# Fitting a nanobody to the strands and loops of an ApaG domain

A surface built from beta strands poses a chemical problem: with few deep pockets to fill, a binder must cover exposed nonpolar side chains while finding partners for the polar groups between them. Here the target is an ApaG domain-containing protein from Verrucomicrobiota, and the binder is a nanobody. All structures and binding effects described are computed predictions, not measurements.

Target sequence: MASVTGPTPLVLANVQPTGKELPGLRVTVDKVVHHRDVNFPPETPHAFVYFLTISNLSQETVKLLGRKWIIRAPDGTIEIVEGDGIVGETPTLPPGEKFSYNSYHLAGGPLTAEGSFHGTTQSGERIYTRIPVFALTPPSDPS

Starting nanobody: EVQLVESGGGLVQAGGSLRLSCVASGITVSKTILAWYRQPPGNERDWVATISADKADYADSVKGRFTVSRDNAKNTLYLQMNSLEPEDTATYYCWDILTDIWGQGTLVTVSS

Co-folded model of the target and the binder:
């Protein structure tokens, strides 16, 4: 999630992905790990570490070029983060290949995350794949 | 076996600069999330900075003066500390969030 740590004031970009959703290009949220006792800034005391895998189960060779994240707070507040690259890379995935990575998000409380990765096929067709919605919440039941 | 070994601490005058190193083994610095913490004498441990493959975050008290970086070829995390103040006096630790392993710490003393 997001290469930028501080919120940039949002200019709401078009939230719709561009290009065609590529069947067989799949995103799995492998796990989310929570840390609190790291003394992060008081306004964002939670760190959520997320692990993702992008699997190319299509017949196309895909070059992944960027991401868009949509992060929602329970009060309906939305943060949109867009950028070039995925953890600073633009991987090329032939059919059957995958790309896994982890990153983190500092948060003030529970959130949900979703979004998309976009890129091109070998023929230059613009494509995207959706990131399934996942929770950024403390794992323990509140006790 | 995961190890993190800090070095580069020492005595420096206020306004000076110092670069700390954290050499990792048993993990790959480009594949994890690493942080710098510091513990001032007689006080609780404070967060300084965190870095992943694609971003870094800083505590407000060090923003603009400290820079965290990595050298993937040397499997090493750095903390460049500029414009040091006496309040920066602390033992500095590196930490790997994924394995929960801490280094032994390196002492930085900033004199006025």
């Amino acid at each position: 999630m997001a290469s930028v740590t501080g919120p940039t004031p949002l200019v709401l970009a078009n939230v719709q992905p561009t290009g065609k959703e590529l069947p067989g290009l799949r995103v799995t949220v492998d796990k989310v790990v929570h840390h609190r006792d790291v003394n992060f800034p008081p306004e964002t005391p939670h760190a959520f570490v997320y692990f993702l895998t992008i699997s190319n189960l299509s017949q196309e060779t895909v070059k992944l070029l960027g991401r868009k994240w949509i992060i929602r707070a329970p009060d309906g507040t939305i943060e949109i983060v867009e950028g070039d690259g995925i953890v600073g890379e633009t991987p090329t995935l032939p059919p059957g290949e995958k790309f896994s990575y982890n990153s983190y998000h500092l948060a003030g409380g529970p959130l949900t995350a979703e979004g998309s990765f976009h890129g091109t096929t070998q023929s230059g067709e613009r494509i995207y794949t959706r990131i399934p919605v996942f929770a950024l919440t403390p794992p323990s039941d509140p006790s | 076996e995961v190890q993190l070994v800090e070095s580069g601490g020492g005595l420096v005058q206020a306004g000076g600069s110092l670069r700390l190193s954290c050499v990792a083994s048993g993990i790959t610095v480009s594949k994890t999330i690493l942080a710098w913490y510091r513990q001032p004498p007689g006080n609780e441990r404070d967060w300084v900075a965190t870095i992943s493959a694609d971003k870094a975050d800083y505590a407000d008290s060090v923003k603009g003066r400290f820079t965290v970086s990595r050298d993937n070829a040397k499997n090493t995390l750095y903390l460049q500390m500029n414009s040091l103040e006496p309040e920066d006096t602390a033992t500095y630790y590196c930490w790997d969030i994924l394995t929960d392993i801490w280094g032994q710490g390196t002492l930085v003393t900033v004199s006025s």

Numbering runs sequentially along each chain and follows no antibody scheme. Substitutions are always in the binder, and target residues are labelled as such. Each candidate is built from, and compared with, the template, meaning the best design so far.

## Asp57Gln

Asp57, in CDR2, hydrogen-bonds to target Tyr104 and rests against both that residue and target Leu106. Under Asp57Gln, the predicted affinity moves sharply downward. No reliable binding arrangement emerges, so the new contacts are unknown. The longer, neutral amide may be unable to reproduce the geometry of the short carboxylate.

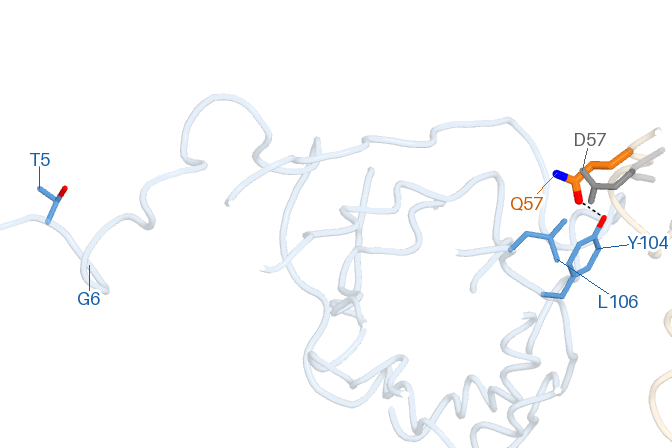
Asp57Gln near target Tyr104 and Leu106, with the old side chain gray, the new one orange and target residues blue. The close-ups each come from a single predicted structure, whose polar contacts are dashed; only those that persist from model to model count as bonds in the text.

## Asp57Pro

Proline now replaces the same aspartate beside target Tyr104 and Leu106. With Asp57Pro applied, binding is expected to be greatly reduced. Again the complex cannot be modelled with confidence. Proline offers no side-chain hydrogen bond and constrains the backbone, and either could matter.

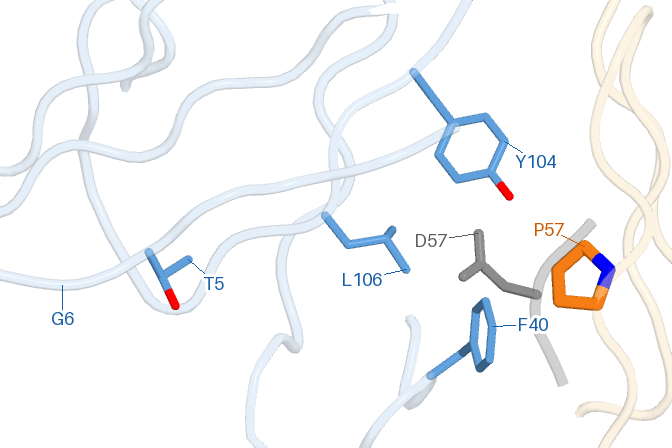
Asp57Pro with target Phe40, Tyr104 and Leu106.

## Lys55Tyr

Lys55, in CDR2, lies against target Tyr104 and hydrogen-bonds to its backbone. Under the Lys55Tyr variant, interaction is predicted to be strongly disfavoured. Tyrosine keeps both contacts, while in the framework binder Tyr37 meets target Asn39 and binder Trp47 loses target Phe40. The rigid ring may shift how the nanobody sits, although the local contacts do not explain so large a loss.

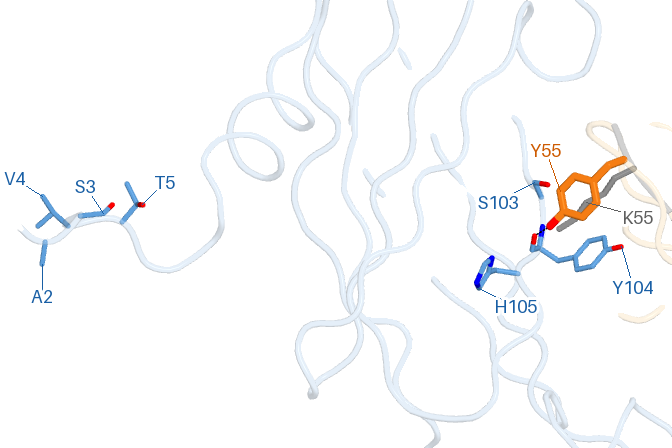
Lys55Tyr with target Ser103, Tyr104 and His105.

## Asp54Glu

Asp54, also in CDR2, touches target Val87 and hydrogen-bonds to target Ser103. Under Asp54Glu, the computed affinity hardly moves, and the template stays. Glutamate keeps both interactions and reaches target Arg67 to form a salt bridge, while binder Tyr37 gains contact with target Asp37. An exposed ion pair may only just repay the cost of displacing water from its charges.

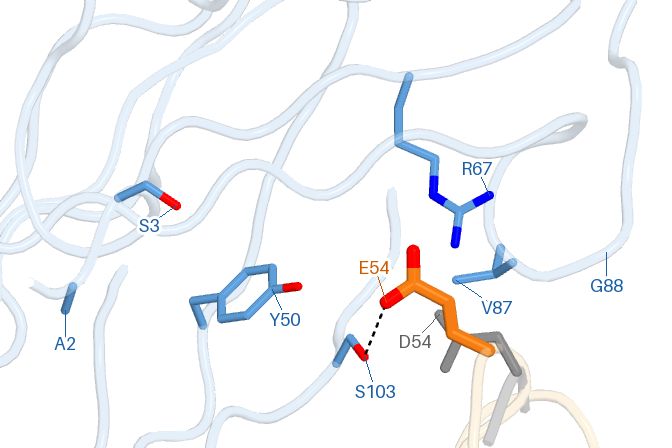
Asp54Glu with target Arg67, Val87 and Ser103.

## Asp54Leu and Asp57Thr

This candidate replaces Asp54, beside target Val87 and Ser103, and Asp57, beside target Tyr104 and Leu106. With both applied, modelled binding is severely reduced. There is no trustworthy arrangement to inspect. Losing Asp57 could be enough, given the earlier results, but the two effects cannot be separated.

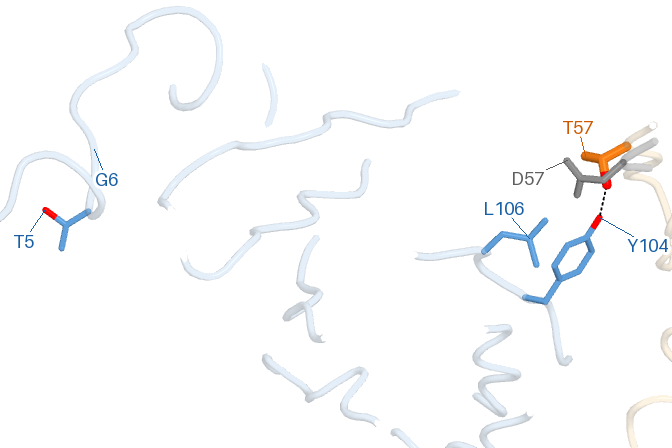
Asp57Thr with target Tyr104 and Leu106.

## Leu98Asn

Leu98, in CDR3, sits against target Phe51. Under the Leu98Asn variant, the predicted interaction is disfavoured. Asparagine only grazes target Val49 and Phe51. A smaller, polar side chain probably covers this hydrophobic patch poorly, and neither of those side chains can hydrogen-bond to it in the usual way.

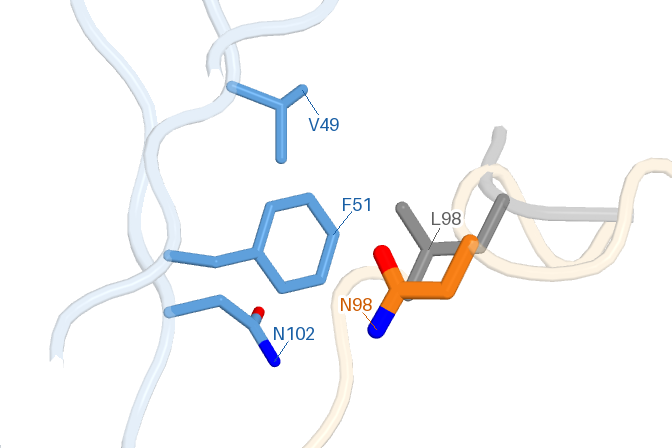
Leu98Asn with target Val49, Phe51 and Asn102.

## Thr50Ile

Thr50, in CDR2, contacts target Tyr104. Under Thr50Ile, the predicted affinity moves upward, and this candidate becomes the template. Isoleucine meets the same tyrosine, so the gain involves no new partner. It keeps threonine's branched shape but exchanges the hydroxyl for an ethyl group, which plausibly gives the aromatic ring a better nonpolar neighbour.

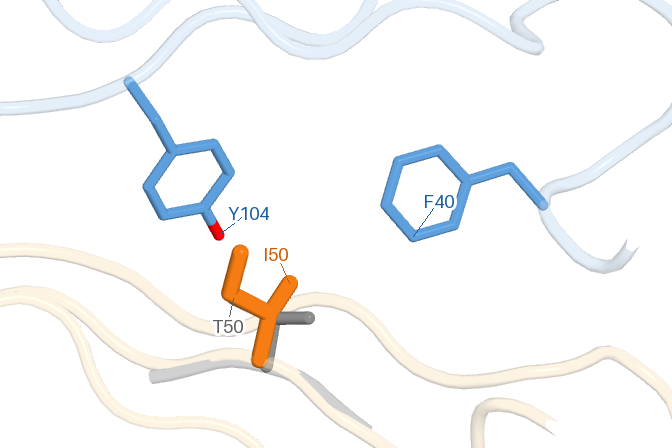
Thr50Ile with target Phe40 and Tyr104.

## Ile33Val and Ile50Thr

Ile33, in CDR1, spans target Val49, Ser103 and Tyr104, and Ile50 adjoins that tyrosine. With Ile33Val and Ile50Thr applied, binding is expected to be reduced. Val33 no longer reaches target Ser103. Thr50 keeps its tyrosine contact and adds a backbone hydrogen bond there, and binder Trp47 picks up target Leu106. Undoing Thr50Ile could account for the decline, leaving the effect of valine unresolved.

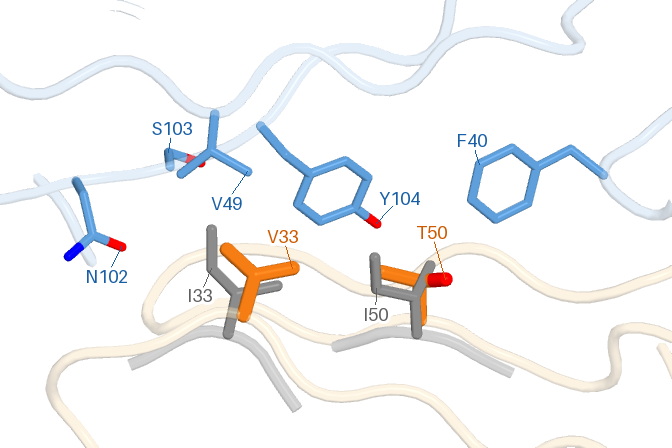
Ile33Val and Ile50Thr with target Val49, Ser103 and Tyr104.

## Lys31Arg and Asp54Leu

Lys31, in CDR1, makes a backbone hydrogen bond to target Asn102, while Asp54 engages target Val87 and Ser103. Under this double variant, the computed interaction is heavily disfavoured. The binder's placement becomes too uncertain to read. Leucine cannot supply the side-chain hydrogen bond of aspartate, but it is never tested alone, and arginine may contribute too.

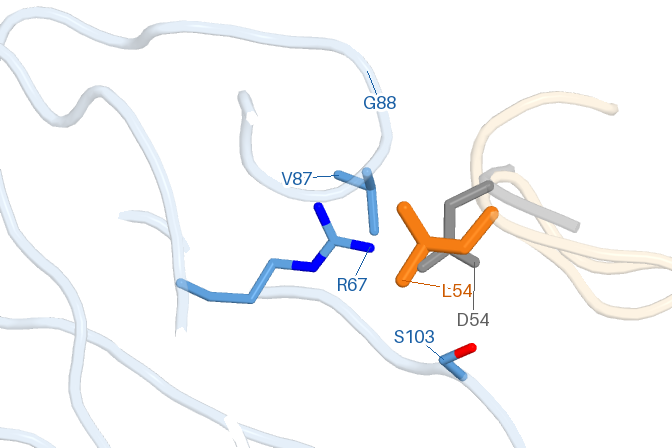
Asp54Leu with target Arg67, Val87 and Ser103.

## Ala53Gln and Asp57Gly

Ala53, in CDR2, touches target Val87. In this template, Asp57 has both backbone and side-chain hydrogen bonds to target Tyr104, and leans on it and target Leu106. Under Ala53Gln with Asp57Gly, the modelled affinity moves downward. Gln53 still meets the valine, but Gly57 retains only the backbone bond. The missing aspartate side chain is a plausible cause, though it is not isolated here.

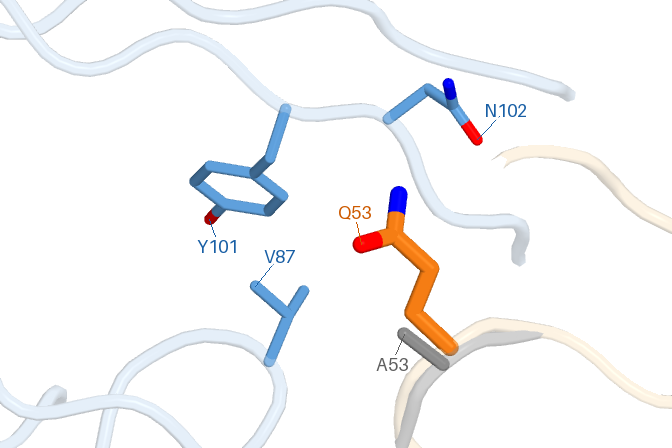
Ala53Gln with target Val87, Tyr101 and Asn102.

## Asp54Phe and Ile97His

Asp54 borders target Val87 and Ser103, and Ile97, in CDR3, lies against target His35. With Asp54Phe and Ile97His applied, predicted binding is greatly reduced. No dependable complex results. One substitution removes a polar contact and the other puts a polar ring in place of a hydrocarbon, so either or both could be responsible.

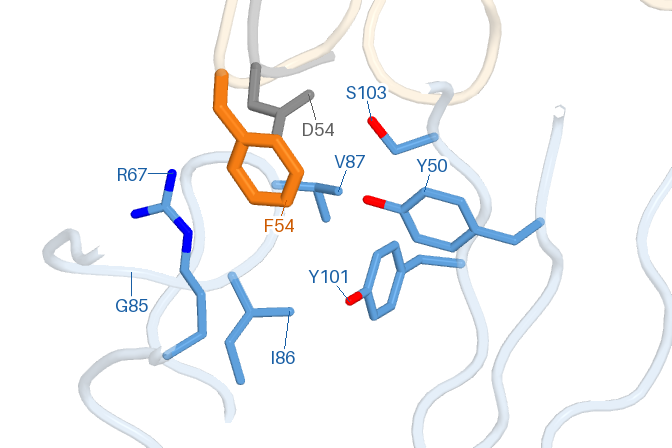
Asp54Phe with target Arg67, Val87 and Ser103.

## Ser52Asp and Asp54Tyr

Ser52, in CDR2, touches target Tyr104 and, like Asp54, hydrogen-bonds to target Ser103. Asp54 also contacts target Val87. Under the Ser52Asp and Asp54Tyr variant, interaction is predicted to be favoured, and both substitutions enter the template.

Asp52 keeps the bond to target Ser103 and nestles against both it and target Tyr104. Tyr54 gives up that hydrogen bond and lies across target Val87 and Gly88. Binder Lys55 gains a bond to target Ser103, while binder Ala53 draws away from the valine. One reading is that the carboxylate at 52 takes over the polar role, freeing 54 to cover the target loop. That would fit the poor results with leucine and phenylalanine, which lacked Asp52, but neither substitution can be credited alone.

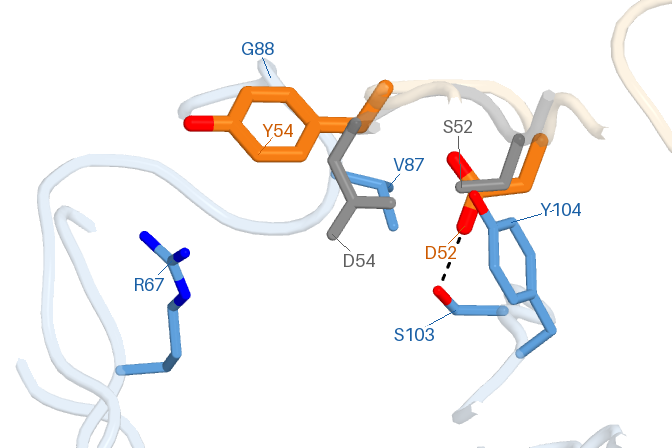
Ser52Asp and Asp54Tyr with target Val87, Gly88, Ser103 and Tyr104.

## Ile97Asn

Ile97 now contacts target His35 and Val49. Under Ile97Asn, the computed affinity moves steeply downward. Asparagine keeps both neighbours, but probably pays for burying a polar amide against them. Distant contacts also shift: binder Tyr54 trades target Gly88 for target Arg67, and binder Ala53 regains target Val87. Binder Tyr37 and Asp52 lose their packing against target Asp37 and Ser103, respectively.

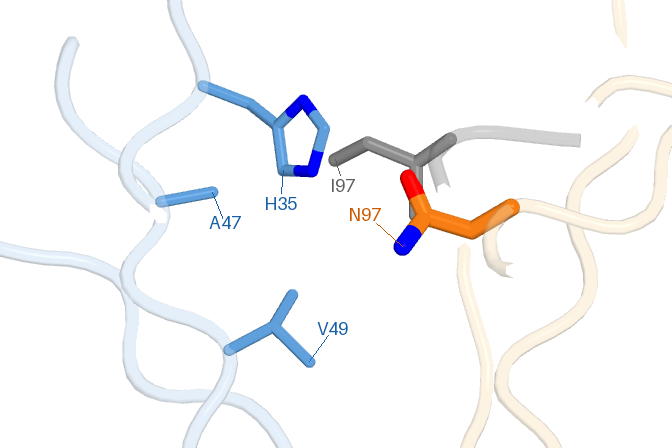
Ile97Asn with target His35, Ala47 and Val49.

## Ile50Val and Ile97Leu

Ile50 adjoins target Tyr104, and Ile97 covers target His35 and Val49. With Ile50Val and Ile97Leu applied, binding is expected to be reduced. The partners are unchanged, so contacts alone give no explanation. Valine is smaller and leucine branches differently, which suggests that exact shape matters at one or both positions.

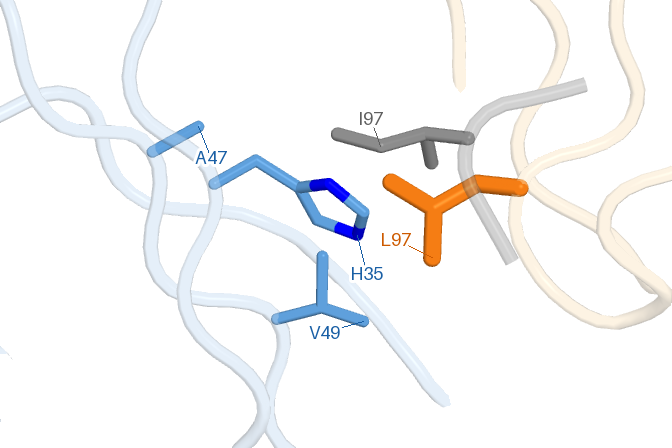
Ile97Leu with target His35, Ala47 and Val49.

## Thr32Tyr

Thr32, in CDR1, only brushes target Asn102. Under the Thr32Tyr variant, the modelled interaction is strongly disfavoured. Tyrosine finds no lasting target partner, although binder Ile50 gains a backbone hydrogen bond to target Tyr104. These contacts do not account for the loss, but a bulky ring might disturb the shape of CDR1.

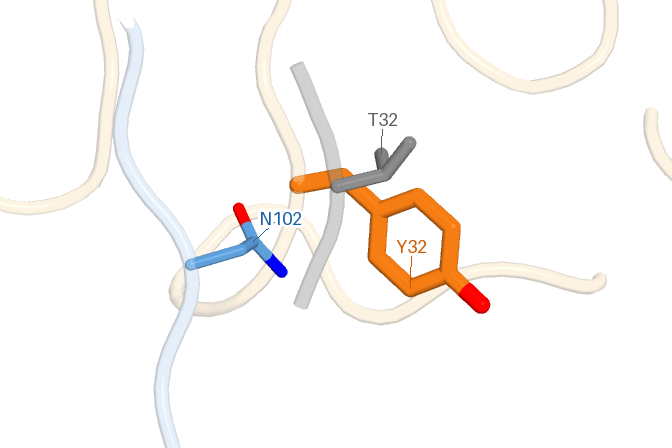
Thr32Tyr with target Asn102.

## Ala53Ser and Asp57Gly

Ala53 now makes only glancing contact with target Val87, while Asp57 still hydrogen-bonds to target Tyr104 and rests against it and target Leu106. Under Ala53Ser with Asp57Gly, the predicted affinity moves downward. Ser53 skims target Val87 and Asn102, and Gly57 is left with a faint touch on the tyrosine. Losing these aspartate contacts again seems the likelier cause, although position 53 also changes.

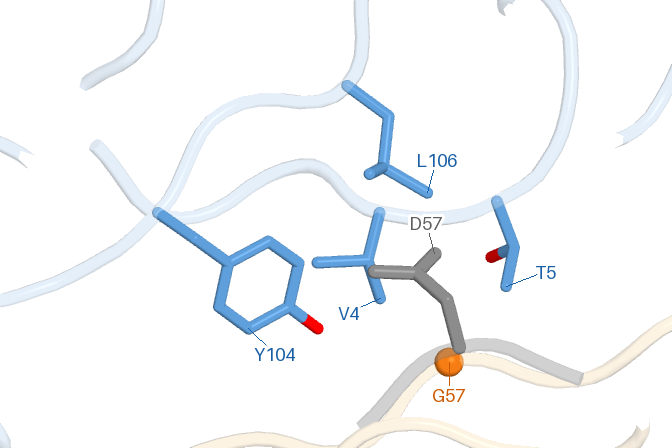
Asp57Gly with target Tyr104 and Leu106.

## The resulting design

The best design carries Thr50Ile, Ser52Asp and Asp54Tyr, all in CDR2. It is predicted to bind far better than the starting nanobody, and its interface is modelled with confidence.

Final nanobody: EVQLVESGGGLVQAGGSLRLSCVASGITVSKTILAWYRQPPGNERDWVAIIDAYKADYADSVKGRFTVSRDNAKNTLYLQMNSLEPEDTATYYCWDILTDIWGQGTLVTVSS

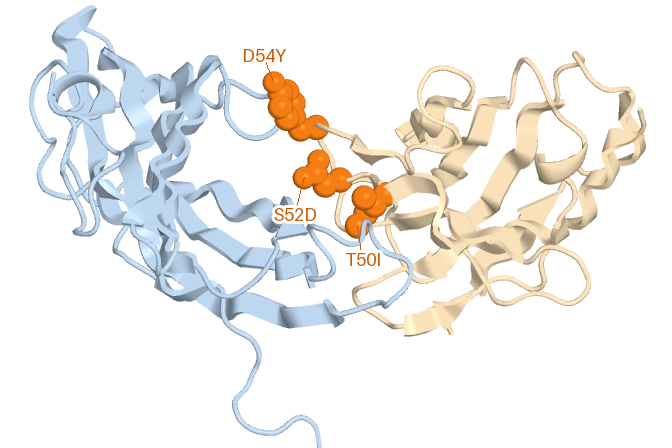
The whole final complex, with the target pale blue, the binder pale orange and side chains that differ from the start as orange spheres.

## What this target wants from a binder

The predictions favour a mixed polar and nonpolar cradle around target Ser103 and Tyr104. Binder Ile33 and Ile50 supply branched hydrocarbon, while Asp52, Lys55 and Asp57 supply hydrogen bonds. Every candidate lacking Asp57 fares worse. Tyrosine at 54, covering target Val87 and Gly88, is favoured together with Asp52.

On the patch formed by target His35, Val49 and Phe51, the predictions favour hydrophobic Ile97 and Leu98, with binder Trp95 also meeting the histidine. In the framework, Tyr37, Arg45 and Trp47 engage the target loop from Asp37 to Pro41, though their preferences remain untested.

The modelled results argue against polar amides at binder positions 97 and 98, tyrosine at 32 or 55, and trimming or reshaping the interface isoleucines. They also show that an added salt bridge or hydrogen bond need not improve a design, whereas a better-suited side chain against an existing partner can.